# Design review: a nanobody against the Hook CH domain

The target is the calponin-homology (CH) domain of protein Hook from Drosophila grimshawi.

Target sequence: NGMYYSLLEWFKTLNLNAPHANAEELADGVALAQALNQFAPESFSDSWLSKIKSSAAGSNWRLRMSNLKKVVEGVYEYYSDVLNYTLQHDFVKPDVQAIAEKCDLTELERLLQLVLGCA

Starting nanobody, numbered sequentially rather than by an antibody scheme: QLQLVESGGGLVQAGGSLRLSCTASGFGFTMGWFRQGPGKEREFVASIRWSLGIVNYADSVKGRFTISRDNAKNTLYLQMNSLKSEDTAVYYCAASGSPSLRGLGRPGSYDYWGKGTRVTVSS

Structure prediction before any mutation:
Amino acid sequence: NGMYYSLLEWFKTLNLNAPHANAEELADGVALAQALNQFAPESFSDSWLSKIKSSAAGSNWRLRMSNLKKVVEGVYEYYSDVLNYTLQHDFVKPDVQAIAEKCDLTELERLLQLVLGCA
Amino acid sequence: QLQLVESGGGLVQAGGSLRLSCTASGFGFTMGWFRQGPGKEREFVASIRWSLGIVNYADSVKGRFTISRDNAKNTLYLQMNSLKSEDTAVYYCAASGSPSLRGLGRPGSYDYWGKGTRVTVSS
């Protein structure tokens, strides 16, 4: 995963409440959502952030997947509405189930690229 | 330190084509092409995000120019078709060390620049 570690090192410089130092810590979507809230609070409001389940720890990967779906949905809307870019044509959508179940680095890299594009 | 070297510029007749290349010595999250015509300020031409394939074009070049990237060769390309005299400029390769997609039409969003390659389109 050639770009994943460069993106993670950039992400680690952010001052976020949730742990965000490795793939396991990012897989529940909490830190990613907090980053979006910092980057663009008009689009990712505190109300939006409050819908992310901060207790998505342990073996409950479906709760982590639910968080990640909300993150992806929000990012797609941001790209369309704010960046004027429609991601559907030539972009492989991140497989949030693979991230939630097994911390798949290829899919996490895809998601991290989208999230950091909002910075 | 990232070094960018452009090549492929030259003289071409209106309606013709050129392909510009930019070889990079390192990594940039976003790569772009800018140009500066005689007596004009540097203007955005195109940008491409590493591996995502997200591309943007200035309206004046849409449908005529195509930006692409060969990651194995660490090389950025600009295919320029249907060239017009207005395309005459020095073309610069640029790279950003930030993963942000905001402000990519602004030269200030790019940290590294090549020295440029001259394109002259004769009528």

All structures and binding changes described here are computed predictions, not measurements.

## The target's C-terminal end

The outcome of S100M with R102Y is a large predicted loss of binding relative to the starting design, which stays the baseline. Before the swaps, binder Ser100 and Arg102 both hydrogen-bond to the backbone of target Ala119, and the arginine also bonds to target Tyr78 and the Phe39 backbone. Afterward the binder cannot be placed reliably, so there are no new contacts to interpret, and neither swap can be blamed alone.

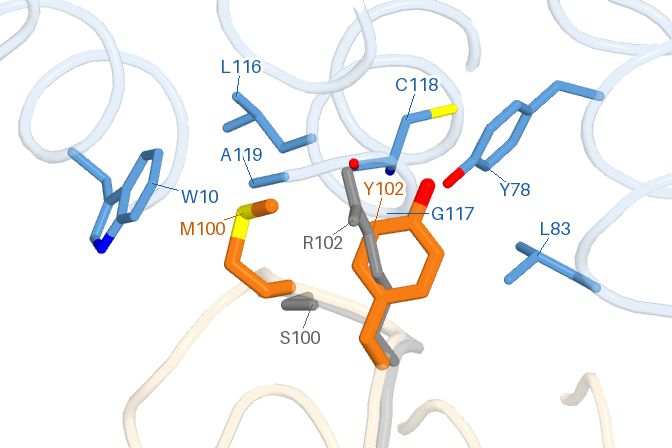
S100M and R102Y, laid onto the earlier pose near target Tyr78 and Ala119, with old side chains gray, new ones orange and target residues blue. The close-ups each come from a single predicted structure, whose polar contacts are dashed; a bond that most other predictions lack is treated as absent in the text.

## Around target Gln113 and the nearby loop

L52Y is expected to weaken binding, and it is not kept. Binder Leu52 rests against target Phe91, Gln113 and Leu114. Tyrosine keeps the first two and adds packing and a backbone hydrogen bond at target Arg110, but loses Leu114. The smaller leucine probably fits this largely nonpolar patch better.

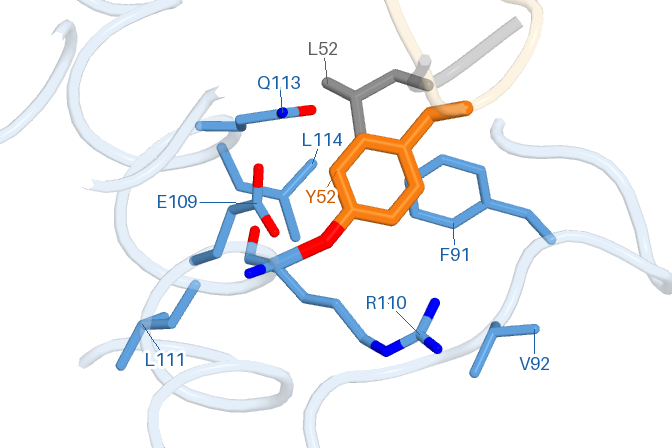
L52Y among target Phe91, Arg110, Gln113 and Leu114.

Introducing R49I is predicted to raise binding sharply, and this design becomes the baseline. Binder Arg49 hydrogen-bonds to the backbone of target Gln113, whereas isoleucine packs against that residue. Binder Ser51 moves its hydrogen bond from target Gln113 to Glu109, and binder Phe29 reaches target Trp10, although binder Leu101 leaves target Leu83. A compact nonpolar side chain may let the surrounding loops settle better than a long charged one.

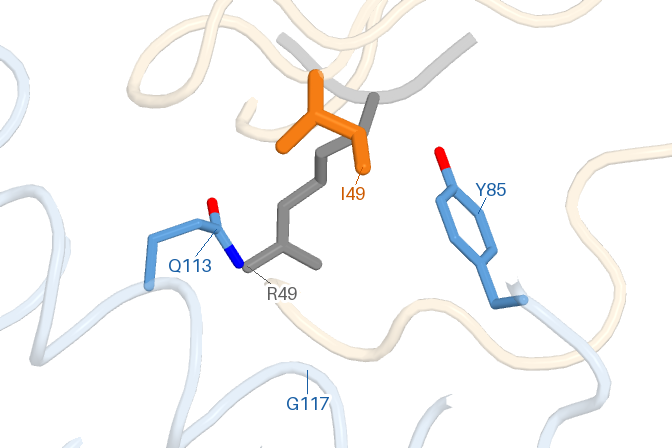
R49I with target Tyr85, Gln113 and Gly117.

With I49G, the modelled binder is likely far looser than the baseline, so Ile49 stays. Glycine has no side chain to lay against target Gln113, and binder Ser51 loses its hold on target Glu109. Binder Trp50 gains contacts with target Leu7, Glu109 and Gln113, which apparently do not compensate.

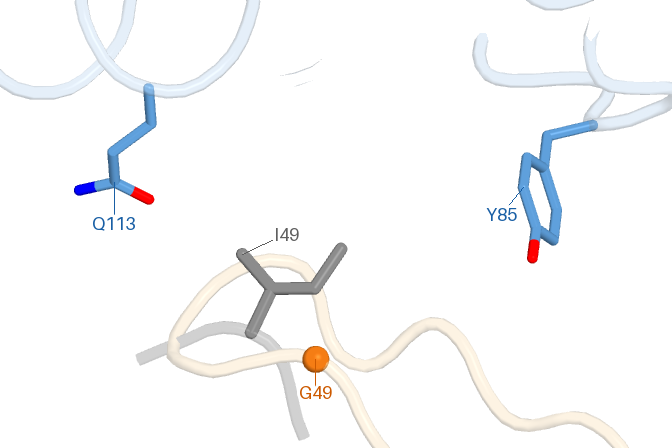
I49G with target Tyr85 and Gln113.

The predicted complex bearing V55N is likely about as tight as the baseline, and the swap is left out. Binder Val55 only grazes target Gln88, and asparagine finds no lasting partner. With so little contact, polarity here seems to matter little.

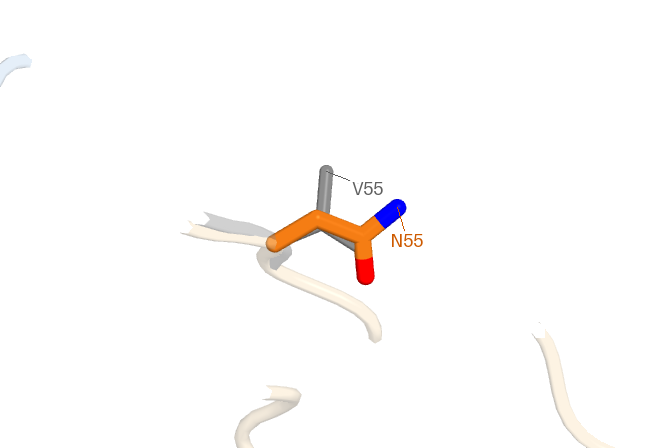
V55N, with no target residue close enough to be drawn.

## Target Gln113 and Trp10

The outcome of I49L with S98G is a large loss of predicted binding, and neither is kept. Leucine at binder position 49 fails to hold target Gln113, and binder Ser51 again leaves target Glu109. Binder residue 98 just brushes target Trp10 either way. The resemblance to I49G suggests that isoleucine's branching near the backbone matters, though a more flexible loop from S98G could also contribute.

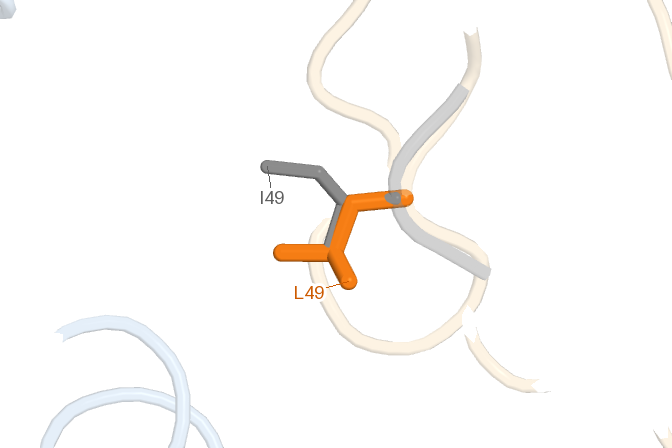
I49L, with the old binder laid onto the new pose and no target residue near enough to draw.

G97A is expected to leave binding about as it is, and the baseline keeps Gly97. Both glycine and alanine make only glancing contact with target Trp10. Binder Leu101 picks up target Tyr85, without evident benefit.

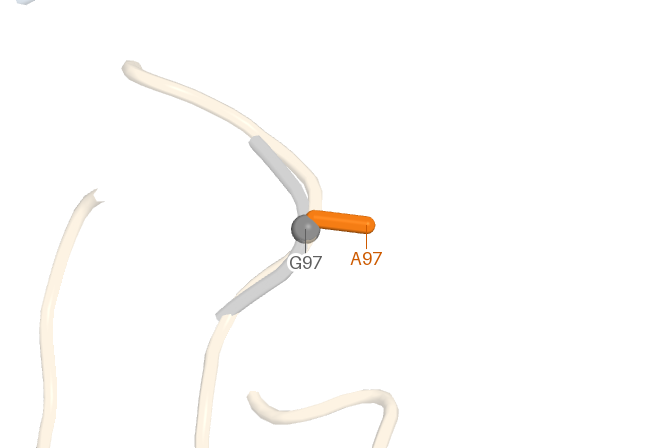
G97A, with no target residue within drawing distance.

## Target Tyr78, Tyr79 and the C-terminal backbone

Introducing L101G is predicted to lower binding greatly, so Leu101 stays. This binder leucine lies against target Tyr79 and Gly117, and its backbone hydrogen-bonds to that of Gly117. Glycine keeps that bond and adds one to target Tyr85, but the packing disappears, as does the bond from binder Asn56 to target Tyr85. Backbone bonds seem a poor substitute for covering this nonpolar surface.

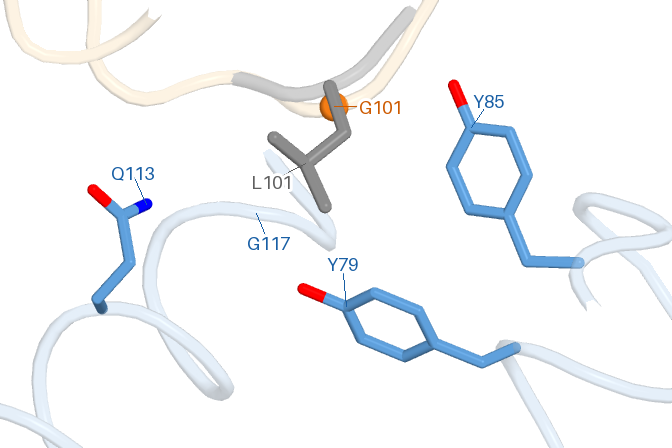
L101G with target Tyr79, Tyr85 and Gly117.

The modelled complex bearing W50V and R102H is likely tighter than the baseline, and both swaps carry forward. Binder Val50 touches target Met3, as the much larger tryptophan does. Binder His102 preserves arginine's contact with target Leu83 and its hydrogen bonds to target Tyr78 and the Cys118 backbone. It gives up the bond to target Ala119 and gains packing against Tyr78, while binder Ile54 slips off target Tyr85. This design alone cannot say which swap helps.

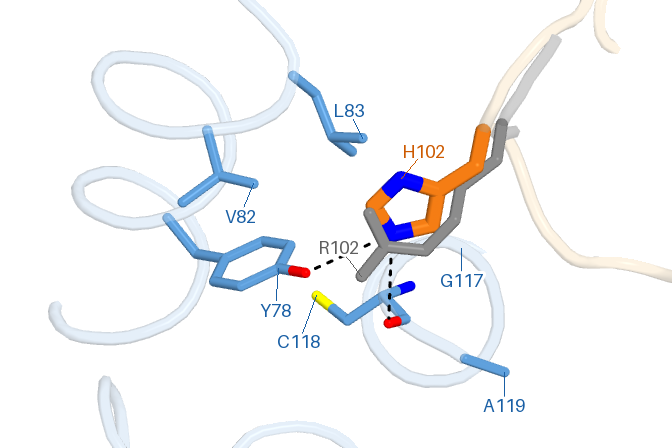
R102H with target Tyr78, Leu83, Cys118 and Ala119.

## The target loop from Tyr85 to Phe91

The outcome of I54D with G97L is a gain in predicted binding, and both enter the baseline. Binder Ile54 contacts target Phe91. Aspartate instead lies along target Tyr85, Leu87 and Gln88, hydrogen-bonding to Tyr85 and the Gln88 backbone. Binder Ile49 and Leu104 also close in on target Tyr85, while binder Leu97 still only skims target Trp10. A loop often leaves hydrogen-bond donors free for a carboxylate, so Asp54 is a plausible contributor, but the swaps are not tested separately.

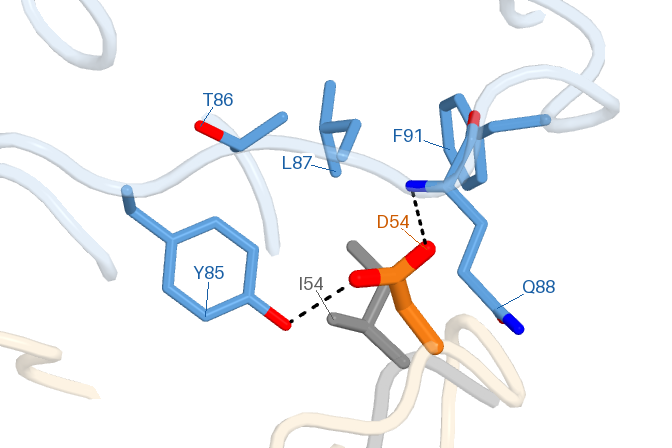
I54D with target Tyr85, Leu87, Gln88 and Phe91.

## The two ends of the target chain

G28P with S100R is expected to weaken binding, and the baseline stands. Binder residue 28 hardly reaches target Met3 in either form. Binder Arg100 lies against target Trp10 and Ala119 but lacks serine's hydrogen bond to the Ala119 backbone. Among other shifts, binder Ser51 switches its bond from target Glu109 back to Gln113. The cost could come from these altered bonds or from proline constraining its loop.

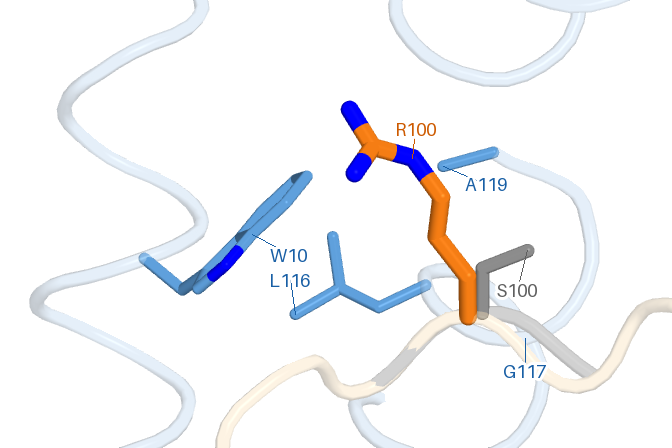
S100R with target Trp10, Leu116 and Ala119.

Introducing H102R leaves predicted binding essentially intact, and the baseline keeps His102. Arginine regains the bond to the backbone of target Ala119 and packs there, but gives up packing on target Tyr78. Binder Asp54 and Leu104 lose packing on target Gln88 and Tyr85, respectively. This even trade suggests that W50V supplies the earlier paired gain, although the baseline has since changed and valine's contacts do not explain a benefit.

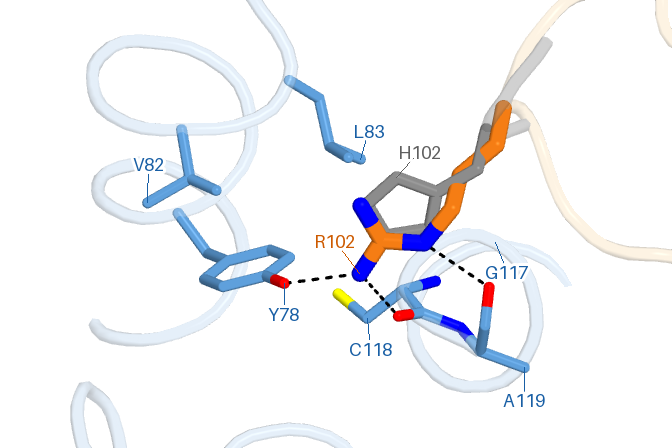
H102R with target Tyr78, Leu83, Cys118 and Ala119.

## The target's N-terminal helix and the surface around Gln113

With F29Y and D54I, the modelled binder is likely looser than the baseline, and both swaps are dropped. Binder Phe29 covers target Met3, Ser6, Leu7 and Trp10. Tyrosine adds a hydrogen bond to the Ser6 backbone but loses Trp10. Binder Ile54 touches target Tyr85 and Phe91, yet its side chain cannot make aspartate's hydrogen bonds to the loop. Either loss could account for the result.

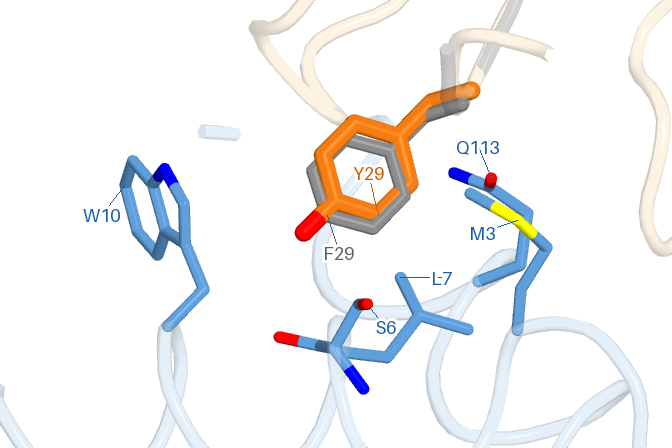
F29Y with target Met3, Ser6, Leu7 and Trp10.

The predicted complex bearing L52Y and P99V is likely far looser, so the baseline holds. In that baseline, binder Leu52 nestles among target Phe91, Arg110, Gln113 and Leu114. Binder Pro99 sits against target Trp10 and Leu116, with its backbone bonded to Gln113. The variant has no trustworthy placement. L52Y is unfavorable alone in an earlier background, and losing proline's rigidity may add to the damage.

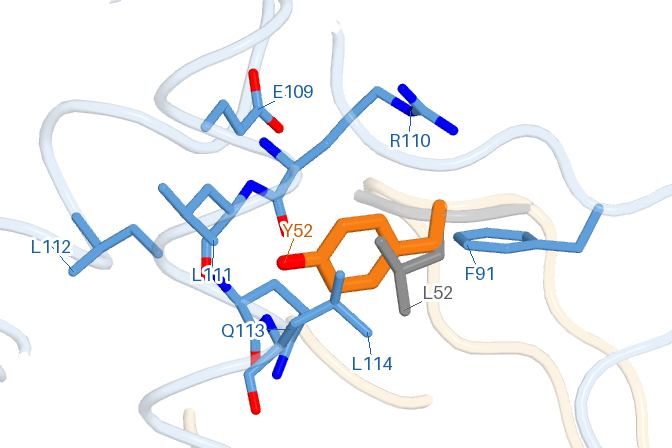
L52Y, laid onto the earlier pose near target Phe91, Arg110, Gln113 and Leu114.

The outcome of S51Y is a loss of predicted binding, so Ser51 stays. The serine hydrogen-bonds to target Glu109, whereas tyrosine reaches target Met3 and Leu7 and bonds through its backbone to Gln113. New contacts form near the target's N-terminus, but binder Ile49 loses target Gln113, and binder Leu52 loses target Arg110 and Leu114. The bulky ring appears to shift the binder off these central contacts.

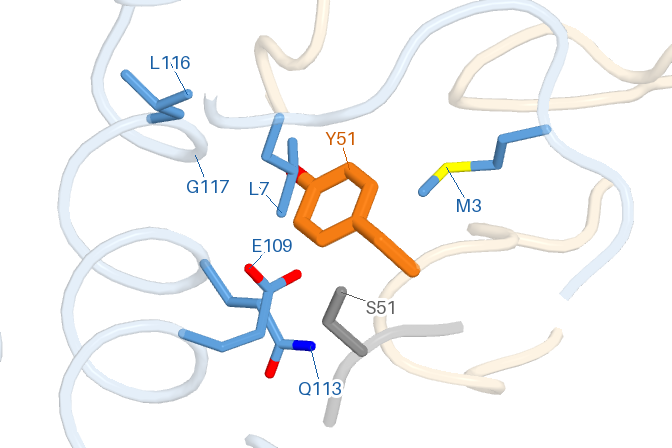
S51Y with target Met3, Leu7, Glu109 and Gln113.

## The whole interface

The best design overall carries R49I, W50V, I54D, G97L and R102H. It is predicted to bind far better than the start, with a confidently modelled interface.

Final sequence: QLQLVESGGGLVQAGGSLRLSCTASGFGFTMGWFRQGPGKEREFVASIIVSLGDVNYADSVKGRFTISRDNAKNTLYLQMNSLKSEDTAVYYCAASLSPSLHGLGRPGSYDYWGKGTRVTVSS

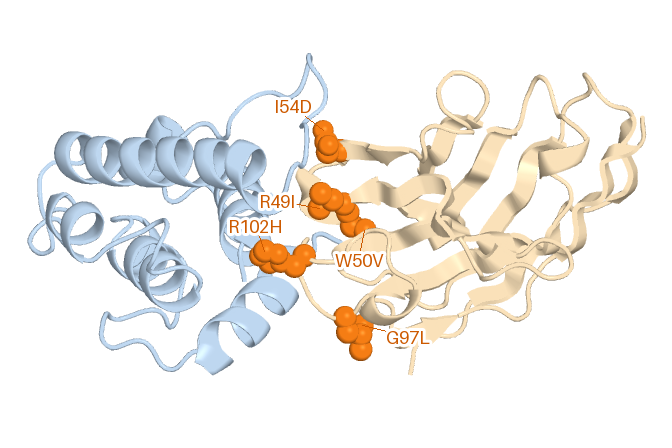
The final complex, with the target pale blue, the binder pale orange and side chains that differ from the start as orange spheres.

Along the target helix bearing Gln113, the predictions favor isoleucine at binder position 49, a small hydrogen-bonding serine at 51 facing target Glu109, and leucine at 52. Against the target's N-terminal helix, they favor designs with binder Phe29, Val50 and Pro99. At the target's Tyr85 loop, they lean toward a short hydrogen-bond acceptor, binder Asp54.

Near the target's C-terminus, the favored binder has Ser100 bonding to the backbone, Leu101 supplying nonpolar bulk, and histidine or arginine at 102 bonding to target Tyr78. Binder positions 55 and 97 look peripheral.

The predictions argue against glycine at binder position 49 or 101 and tyrosine at 51 or 52. Leucine at 49, tyrosine at 29 or 102, valine at 99 and long side chains at 100 are also suspect, though only from paired swaps. On this target, a new hydrogen bond often fails to repay the loss of existing packing.